# Shaping a minibinder against an archaeal lipoate–protein ligase

This site on an archaeal lipoate–protein ligase posed a problem of mixed chemistry. Aromatic rings lay beside charged side chains and exposed backbone, and covering a nonpolar surface can strip water from polar neighbours that then need new partners. All structures and binding outcomes described here were predictions, with no measured affinities behind them.

Target sequence: MLGKSVYKVPDGKLLKISLEFQGEKIISVKITGDFFLYPEEGIEAIEKSLSGKKLDRKLIAGEVSRAVQKNSIELFGISAEGIAEGVLLAGGAAK

Starting binder, 80 residues with three helices: SSSMILTDFKANVAEMIRLNAKKNAADGEEGKAAVKREAIRPRKRMMELMAIARADPGMADVAAELQTLLNELKEHISTN

Folding the sequences together gives this model.
């Protein structure tokens, strides 16, 4: 199944998620939006960390947080919680 | 050259604040993407300076101040 979301955190940045999933299992995620990060390739590490994981808010936020720490990623304008919300919204939009 | 590291870091923080405002004012996704590419250099420089300060035990106070400035920048970008 394919789902997309455009999510703007209140007083935050625009986040665009493209989600491929089957049942409650994430196959792939693409994360873009109105934010910065360093290093630039860090977004791919975050995206890859979600493959095979359950569509669950707490689990997704945890996986993103671990990827950020492991890869020494600095996030500007987004958060692990914001990414988790965007992914959940994309799953809901797929119908 | 602790004072030079701090001065250089602050200049790049100011550049990030300017580029965030430029990104917010840009028309469309292409305009914003161009500003995001422009913002790579100041972020890279900030992280290089942070790494230099953290690698030297004699710069512990400078490293702590750089982290404070970085946290303030992250909050600024999130709320602006």
């Amino acid at each position: 199944m394919l789902g997309k979301s455009v999510y703007k955190v209140p007083d935050g940045k625009l986040l665009k998620i493209s989600l491929e999933f089957q049942g409650e299992k994430i196959i792939s995620v693409k994360i873009t939006g109105d934010f910065f990060l360093y290093p630039e390739e860090g977004i791919e590490a975050i995206e890859k960390s979600l493959s095979g994981k359950k569509l669950d808010r707490k689990l997704i936020a945890g996986e993103v947080s671990r990827a950020v720490q492991k890869n020494s990623i600095e996030l500007f304008g987004i958060s692990a919680e914001g990414i988790a919300e965007g992914v959940l919204l994309a799953g809901g939009a797929a119908k | 050259s602790s004072s030079m590291i701090l001065t250089d870091f602050k200049a790049n923080v100011a550049e990030m604040i300017r580029l965030n405002a430029k990104k917010n004012a840009a028309d469309g996704e292409e305009g914003k993407a161009a500003v995001k590419r422009e913002a790579i250099r100041p972020r890279k420089r900030m992280m290089e300076l942070m790494a230099i300060a953290r690698a030297d035990p004699g710069m512990a106070d400078v490293a702590a101040e750089l982290q404070t400035l970085l946290n303030e920048l992250k909050e600024h970008i999130s709320t602006n």

Each mutant carried one substitution in the working design, meaning the best design up to that point.

Mutant 1. Lys32Ala shortened a lysine in binder helix 2 that only grazed target Asp34. The predicted effect was neutral, and lysine stayed. Alanine made no lasting contact, suggesting that the original one had contributed little.

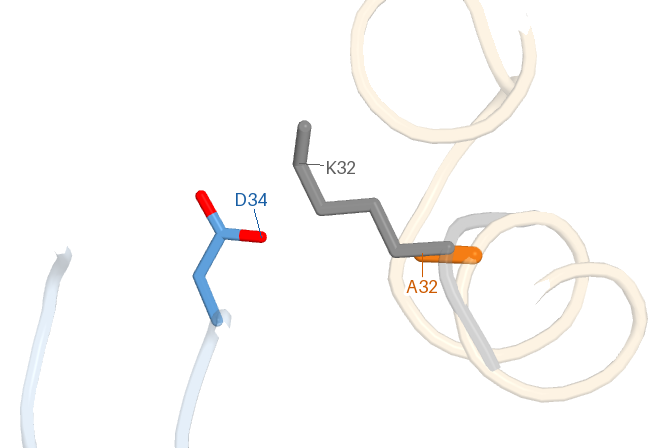
Lys32Ala near target Asp34, with the old side chain in gray, the new one in orange and the target in blue. Only one of the repeated predictions is pictured each time, with dashes for its possible hydrogen bonds; the text goes by what most predictions agree on, which may be fewer bonds.

Mutant 2. Asn24Thr changed a helix 1 residue in light contact with target Lys13 and Asp34. Its predicted effect was negligible, so it was not kept. Threonine still brushed Lys13. Binder Lys23 gained a hydrogen bond to the Asp34 backbone while the backbone of binder Ile77 lost one to Lys13, possibly an even trade.

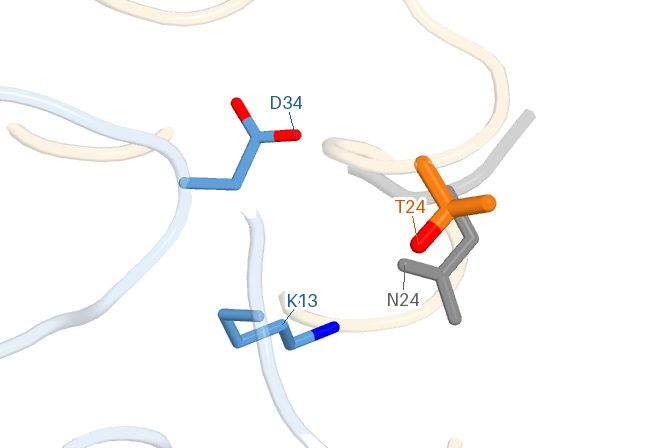
Asn24Thr beside target Lys13 and Asp34.

Mutant 3. Leu70Glu put an acid in helix 3 where leucine had rested against target Phe76. The predicted effect was strongly negative, and leucine remained. The mutant could not be placed reliably on the target. A carboxylate is costly to take out of water, and a phenyl ring probably offered little in return.

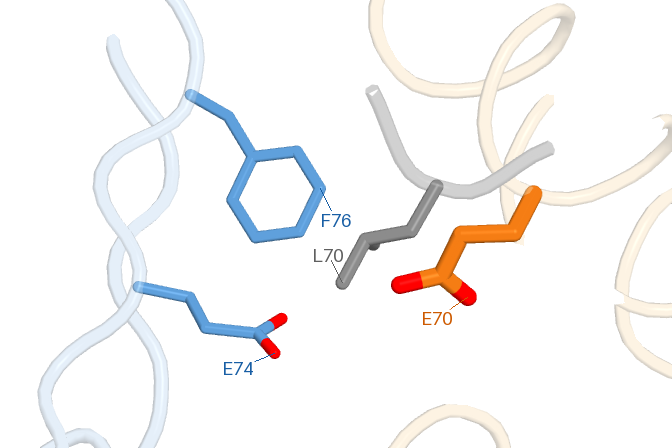
Leu70Glu with target Glu74 and Phe76.

Mutant 4. Ser78Pro altered the end of helix 3, where serine skimmed target Asp11, Gly12 and Gly77. It was set aside for a large negative predicted effect. No dependable binding arrangement emerged. Proline restricts the backbone and lacks an amide hydrogen, so it may have distorted this turn of the helix.

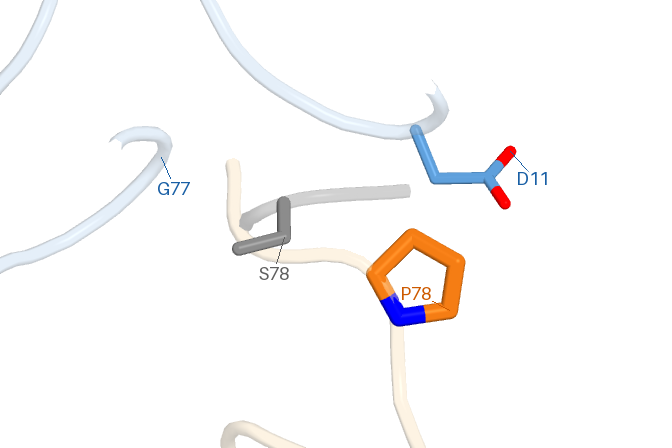
Ser78Pro near target Asp11 and Gly77.

Mutant 5. Lys23Leu replaced a helix 1 lysine that lay against target Asp34 and Phe36, formed a salt bridge with Asp34 and sat near the like charge of target Lys13. The predicted effect was positive, and this became the working design. Leucine kept the packing, binder Lys32 took over the salt bridge, and binder Ile77 lost its backbone hydrogen bond to Lys13. Relief of charge repulsion and a less polar neighbour for Phe36 plausibly explained the gain.

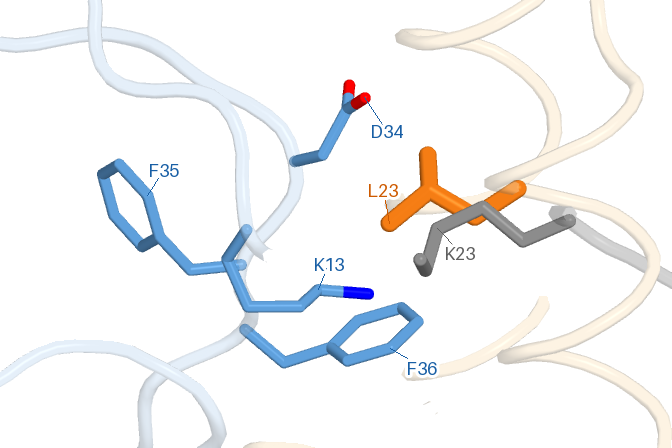
Lys23Leu among target Lys13, Asp34, Phe35 and Phe36.

Mutant 6. Leu73Val trimmed a helix 3 side chain that leaned on target Phe76. With a neutral predicted effect, the working design stood. Valine hardly reached the ring, so close packing from this position appeared dispensable.

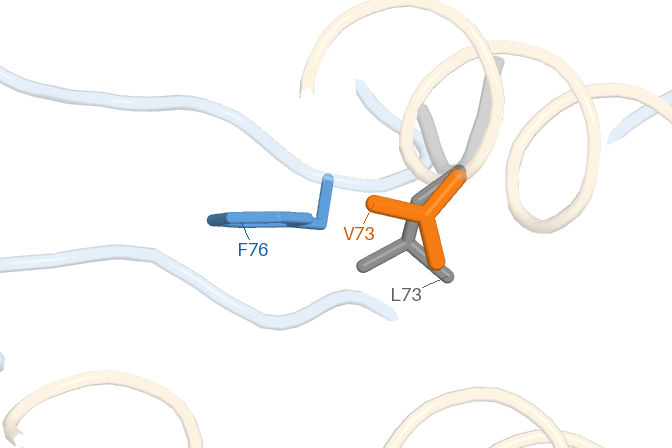
Leu73Val next to target Phe76.

Mutant 7. Thr79Ile removed a hydroxyl at the end of helix 3, where threonine had only marginal contact with target Asp11. The predicted effect was sharply negative, and threonine was retained. The model gave no trustworthy placement of the binder, a result that so faint an original contact did not explain.

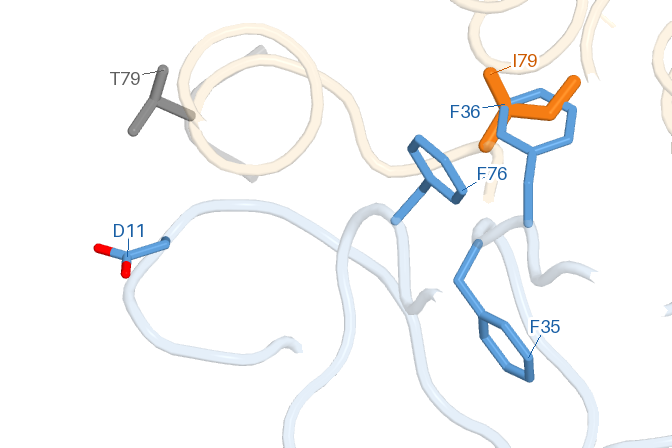
Thr79Ile overlaid on the earlier design's pose, with target Asp11, Phe35, Phe36 and Phe76.

Mutant 8. Leu23Tyr introduced an aromatic ring where the helix 1 leucine met target Asp34 and Phe36. A positive predicted effect made this the working design. Tyrosine lay against both residues and hydrogen-bonded to Asp34, while binder Lys32 lost its packing and salt bridge there. Tyrosine probably suited both neighbours, offering a ring to the phenylalanine and an uncharged donor to the acid.

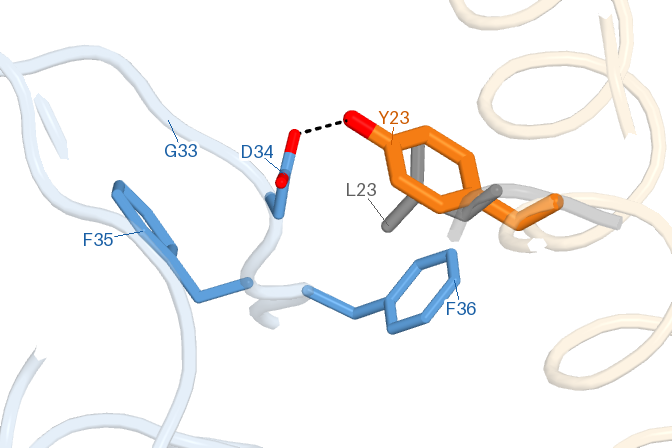
Leu23Tyr with target Gly33, Asp34, Phe35 and Phe36.

Mutant 9. Asn80His changed the binder's terminal loop residue, which just reached target Lys13. The predicted effect was neutral, and asparagine stayed. Histidine made the same glancing contact, apparently too peripheral to matter.

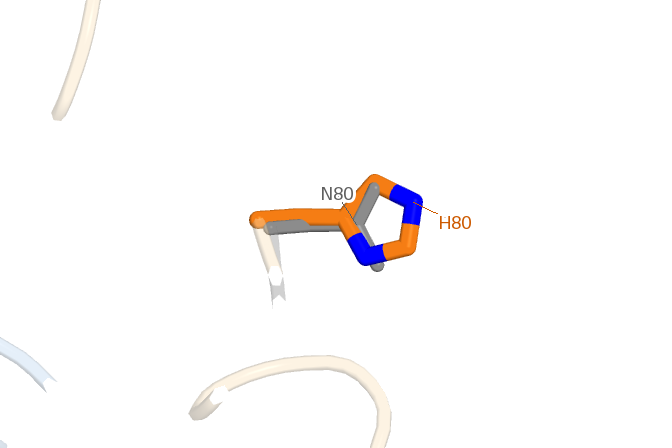
Asn80His, with no target residue near enough to be drawn.

Mutant 10. Ile40Thr placed a smaller, polar residue in helix 2 where isoleucine had pressed against target Glu40. Its predicted effect was negative, so it was dropped. Threonine did hydrogen-bond to Glu40, but a bond made in competition with water may not have repaid the lost packing.

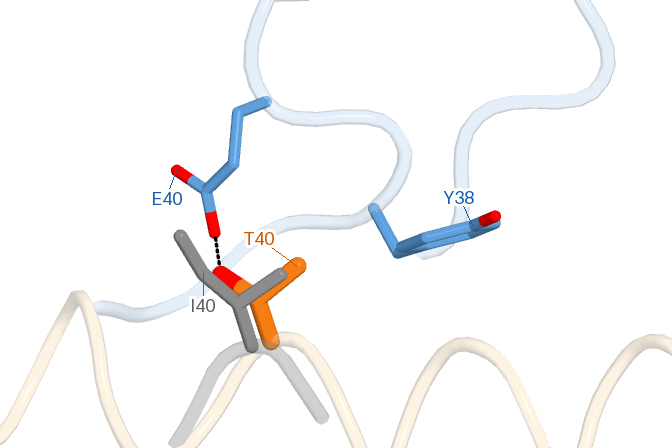
Ile40Thr beside target Tyr38 and Glu40.

Mutant 11. Ile77Glu added a charge in helix 3, where isoleucine had contacted both target Phe36 and Phe76. The predicted effect was heavily negative, and isoleucine remained. No convincing complex was modelled. As at binder position 70, the likely cause was an acid forced against nonpolar rings.

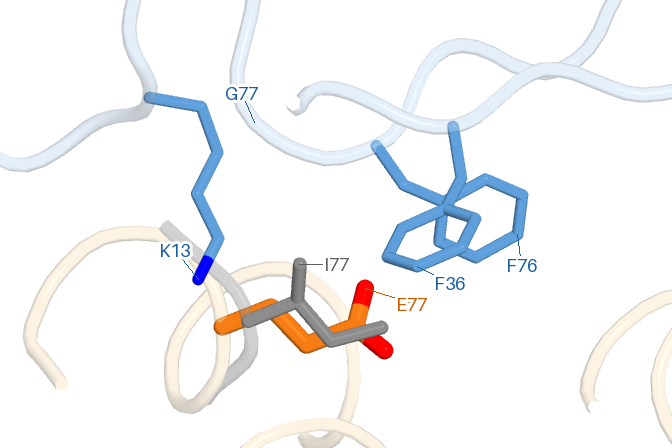
Ile77Glu among target Lys13, Phe36, Phe76 and Gly77.

Mutant 12. Ser78Asn enlarged the helix 3 serine, whose backbone by now hydrogen-bonded to that of target Gly12. The predicted effect came out negative, and serine was kept. Asparagine preserved that bond, lay against target Asp11 and hydrogen-bonded to the backbone of target Gly77, while binder Arg43 gained packing with target Leu37. These added contacts did not account for the decline, though crowding or the cost of burying an amide might have.

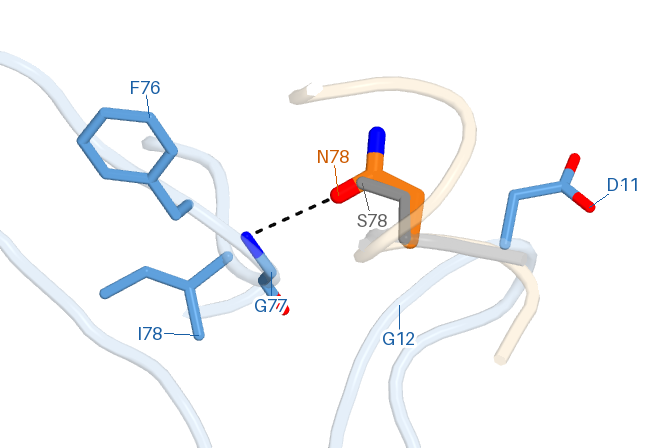
Ser78Asn with target Asp11, Gly12, Phe76, Gly77 and Ile78.

Mutant 13. Met16Lys exchanged a helix 1 methionine lying on target Phe36 for a charged residue of similar length. It had a strongly negative predicted effect and was discarded. Lysine scarcely met Phe36, and binder Ala39 and Ile77 also lost their packing against that ring. The charge seemed to loosen the whole nonpolar cluster.

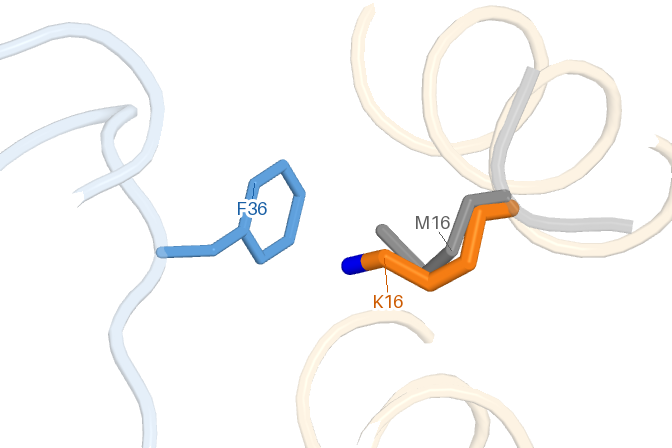
Met16Lys next to target Phe36.

Mutant 14. Glu29Lys reversed a helix 2 charge that had paired with target Lys16 in the starting design but now only brushed it. The predicted effect was neutral, leaving the working design unchanged. The new lysine had no persistent target contact, and binder Asn20 settled against target Phe36. The charge pair had probably contributed little by this stage.

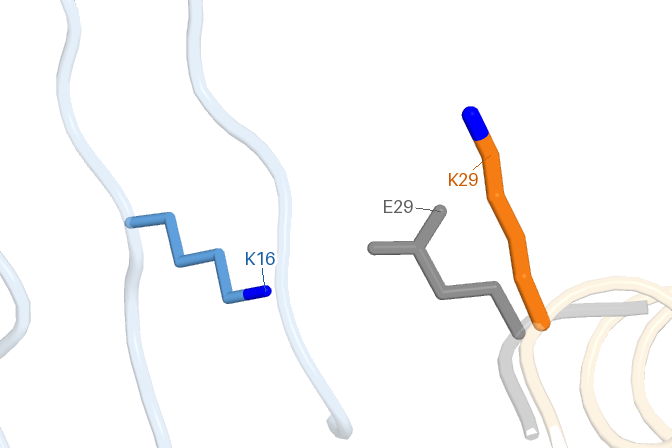
Glu29Lys near target Lys16.

Mutant 15. Asn20Gln lengthened a helix 1 side chain that hydrogen-bonded to target Lys13. Here the predicted effect was negative, and asparagine stayed. Glutamine only grazed target Lys13 and Phe36. Binder Asn24 also lost its bond to Lys13 and binder Leu73 its packing with target Phe76, although the backbone of binder Asn80 gained a bond to Lys13. One extra methylene probably upset the geometry around that lysine.

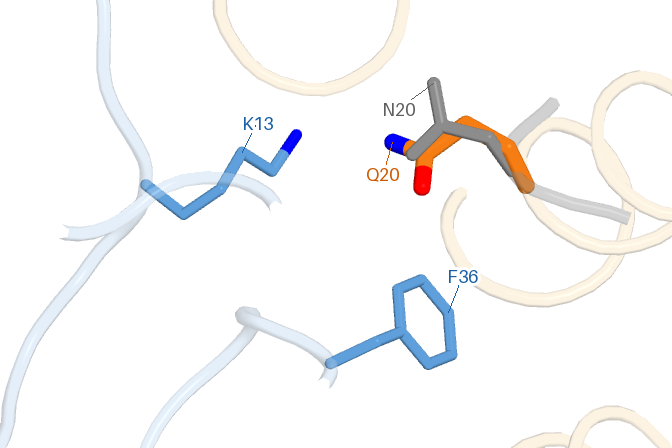
Asn20Gln with target Lys13 and Phe36.

Mutant 16. Arg43Met replaced a helix 2 arginine that lay across target Phe36, Tyr38 and Phe76, hydrogen-bonded to the backbone of target Leu37 and formed a salt bridge with target Glu40. The predicted effect was positive, and the substitution joined the working design. Methionine gave up both polar interactions but nestled against all three rings and Leu37. Binder Asn20 gained packing with Phe36, while binder Lys74 lost packing with target Glu74. A flexible, uncharged chain likely suited these rings better than a charge that had to shed water.

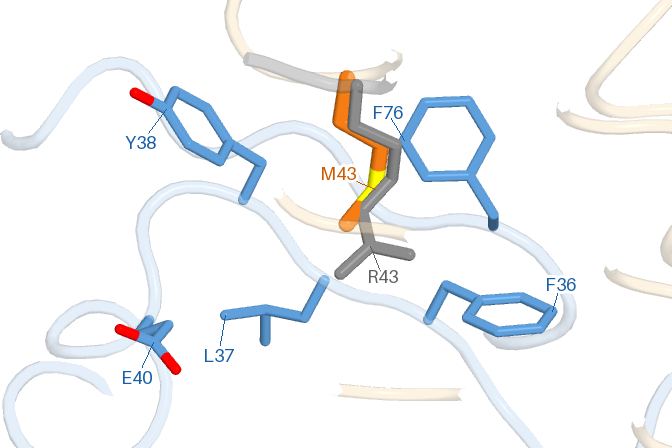
Arg43Met among target Phe36, Leu37, Tyr38, Glu40 and Phe76.

Mutant 17. Ile40Lys brought a positive charge to the helix 2 position resting on target Glu40. The predicted effect was negligible, so isoleucine remained. Lysine formed a salt bridge with Glu40, which may have offset the lost packing in a way that threonine's hydrogen bond had not.

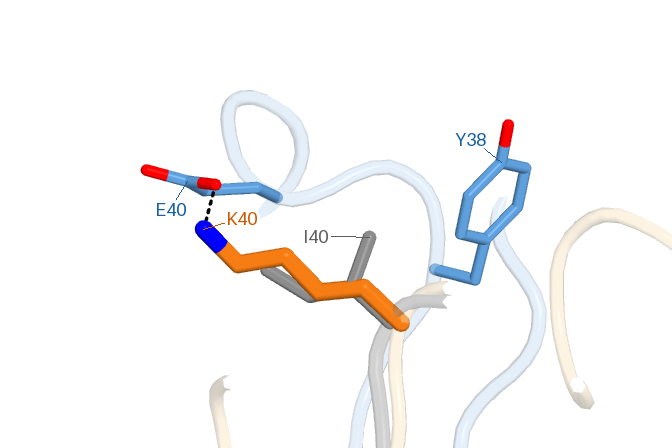
Ile40Lys beside target Tyr38 and Glu40.

Mutant 18. Glu38Gln removed the charge from a helix 2 residue with no stable target contact. Its predicted effect was neutral, and it was not adopted. Glutamine likewise found no partner on the target, presumably why the change mattered little.

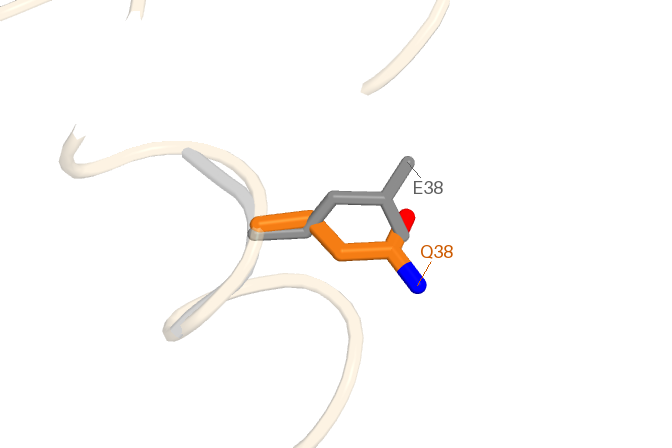
Glu38Gln, with no target residue close enough to show.

The best design overall was mutant 16, which differed from the start by Lys23Tyr, reached through leucine, and Arg43Met. The combined predicted effect was strongly positive, and the interface was modelled with confidence.

Final sequence: SSSMILTDFKANVAEMIRLNAKYNAADGEEGKAAVKREAIRPMKRMMELMAIARADPGMADVAAELQTLLNELKEHISTN

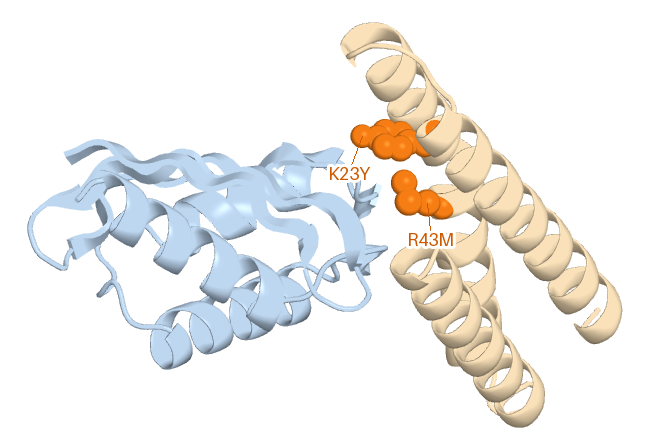
The final complex, with the target in pale blue, the binder in pale orange and the side chains changed from the start as orange spheres.

The predictions favoured a binder that covered target Phe36, Tyr38 and Phe76 with largely nonpolar side chains. Binder Met16 and Ala39 met Phe36, Leu70 and Leu73 met Phe76, and Ile77 spanned both. Binder Lys44 and Met47 lay on Tyr38, and Met43 reached all three rings, faring better than a salt-bridging arginine. Within this patch, binder position 73 tolerated the smaller valine.

Around the rings, the predictions favoured polar groups of suitable reach: binder Tyr23 bonding to target Asp34 while covering Phe36, and asparagine rather than glutamine at binder position 20 for target Lys13. Binder Asn24 also bonded to Lys13, Lys36 to the backbone of target Gly33 and Phe35, and Ser78 through its backbone to target Gly12, while binder Lys74 paired with target Glu74. Binder Lys36 and Lys74 were never varied, so their contributions remained untested. Opposite target Glu40, binder position 40 accepted isoleucine or lysine better than threonine.

The changes to avoid, on these predictions, were charges in the nonpolar patch at binder positions 16, 70 and 77, proline or asparagine at 78, and isoleucine at 79. An added hydrogen bond or salt bridge did not by itself raise predicted affinity; the gains came with uncharged side chains that kept the target's rings covered.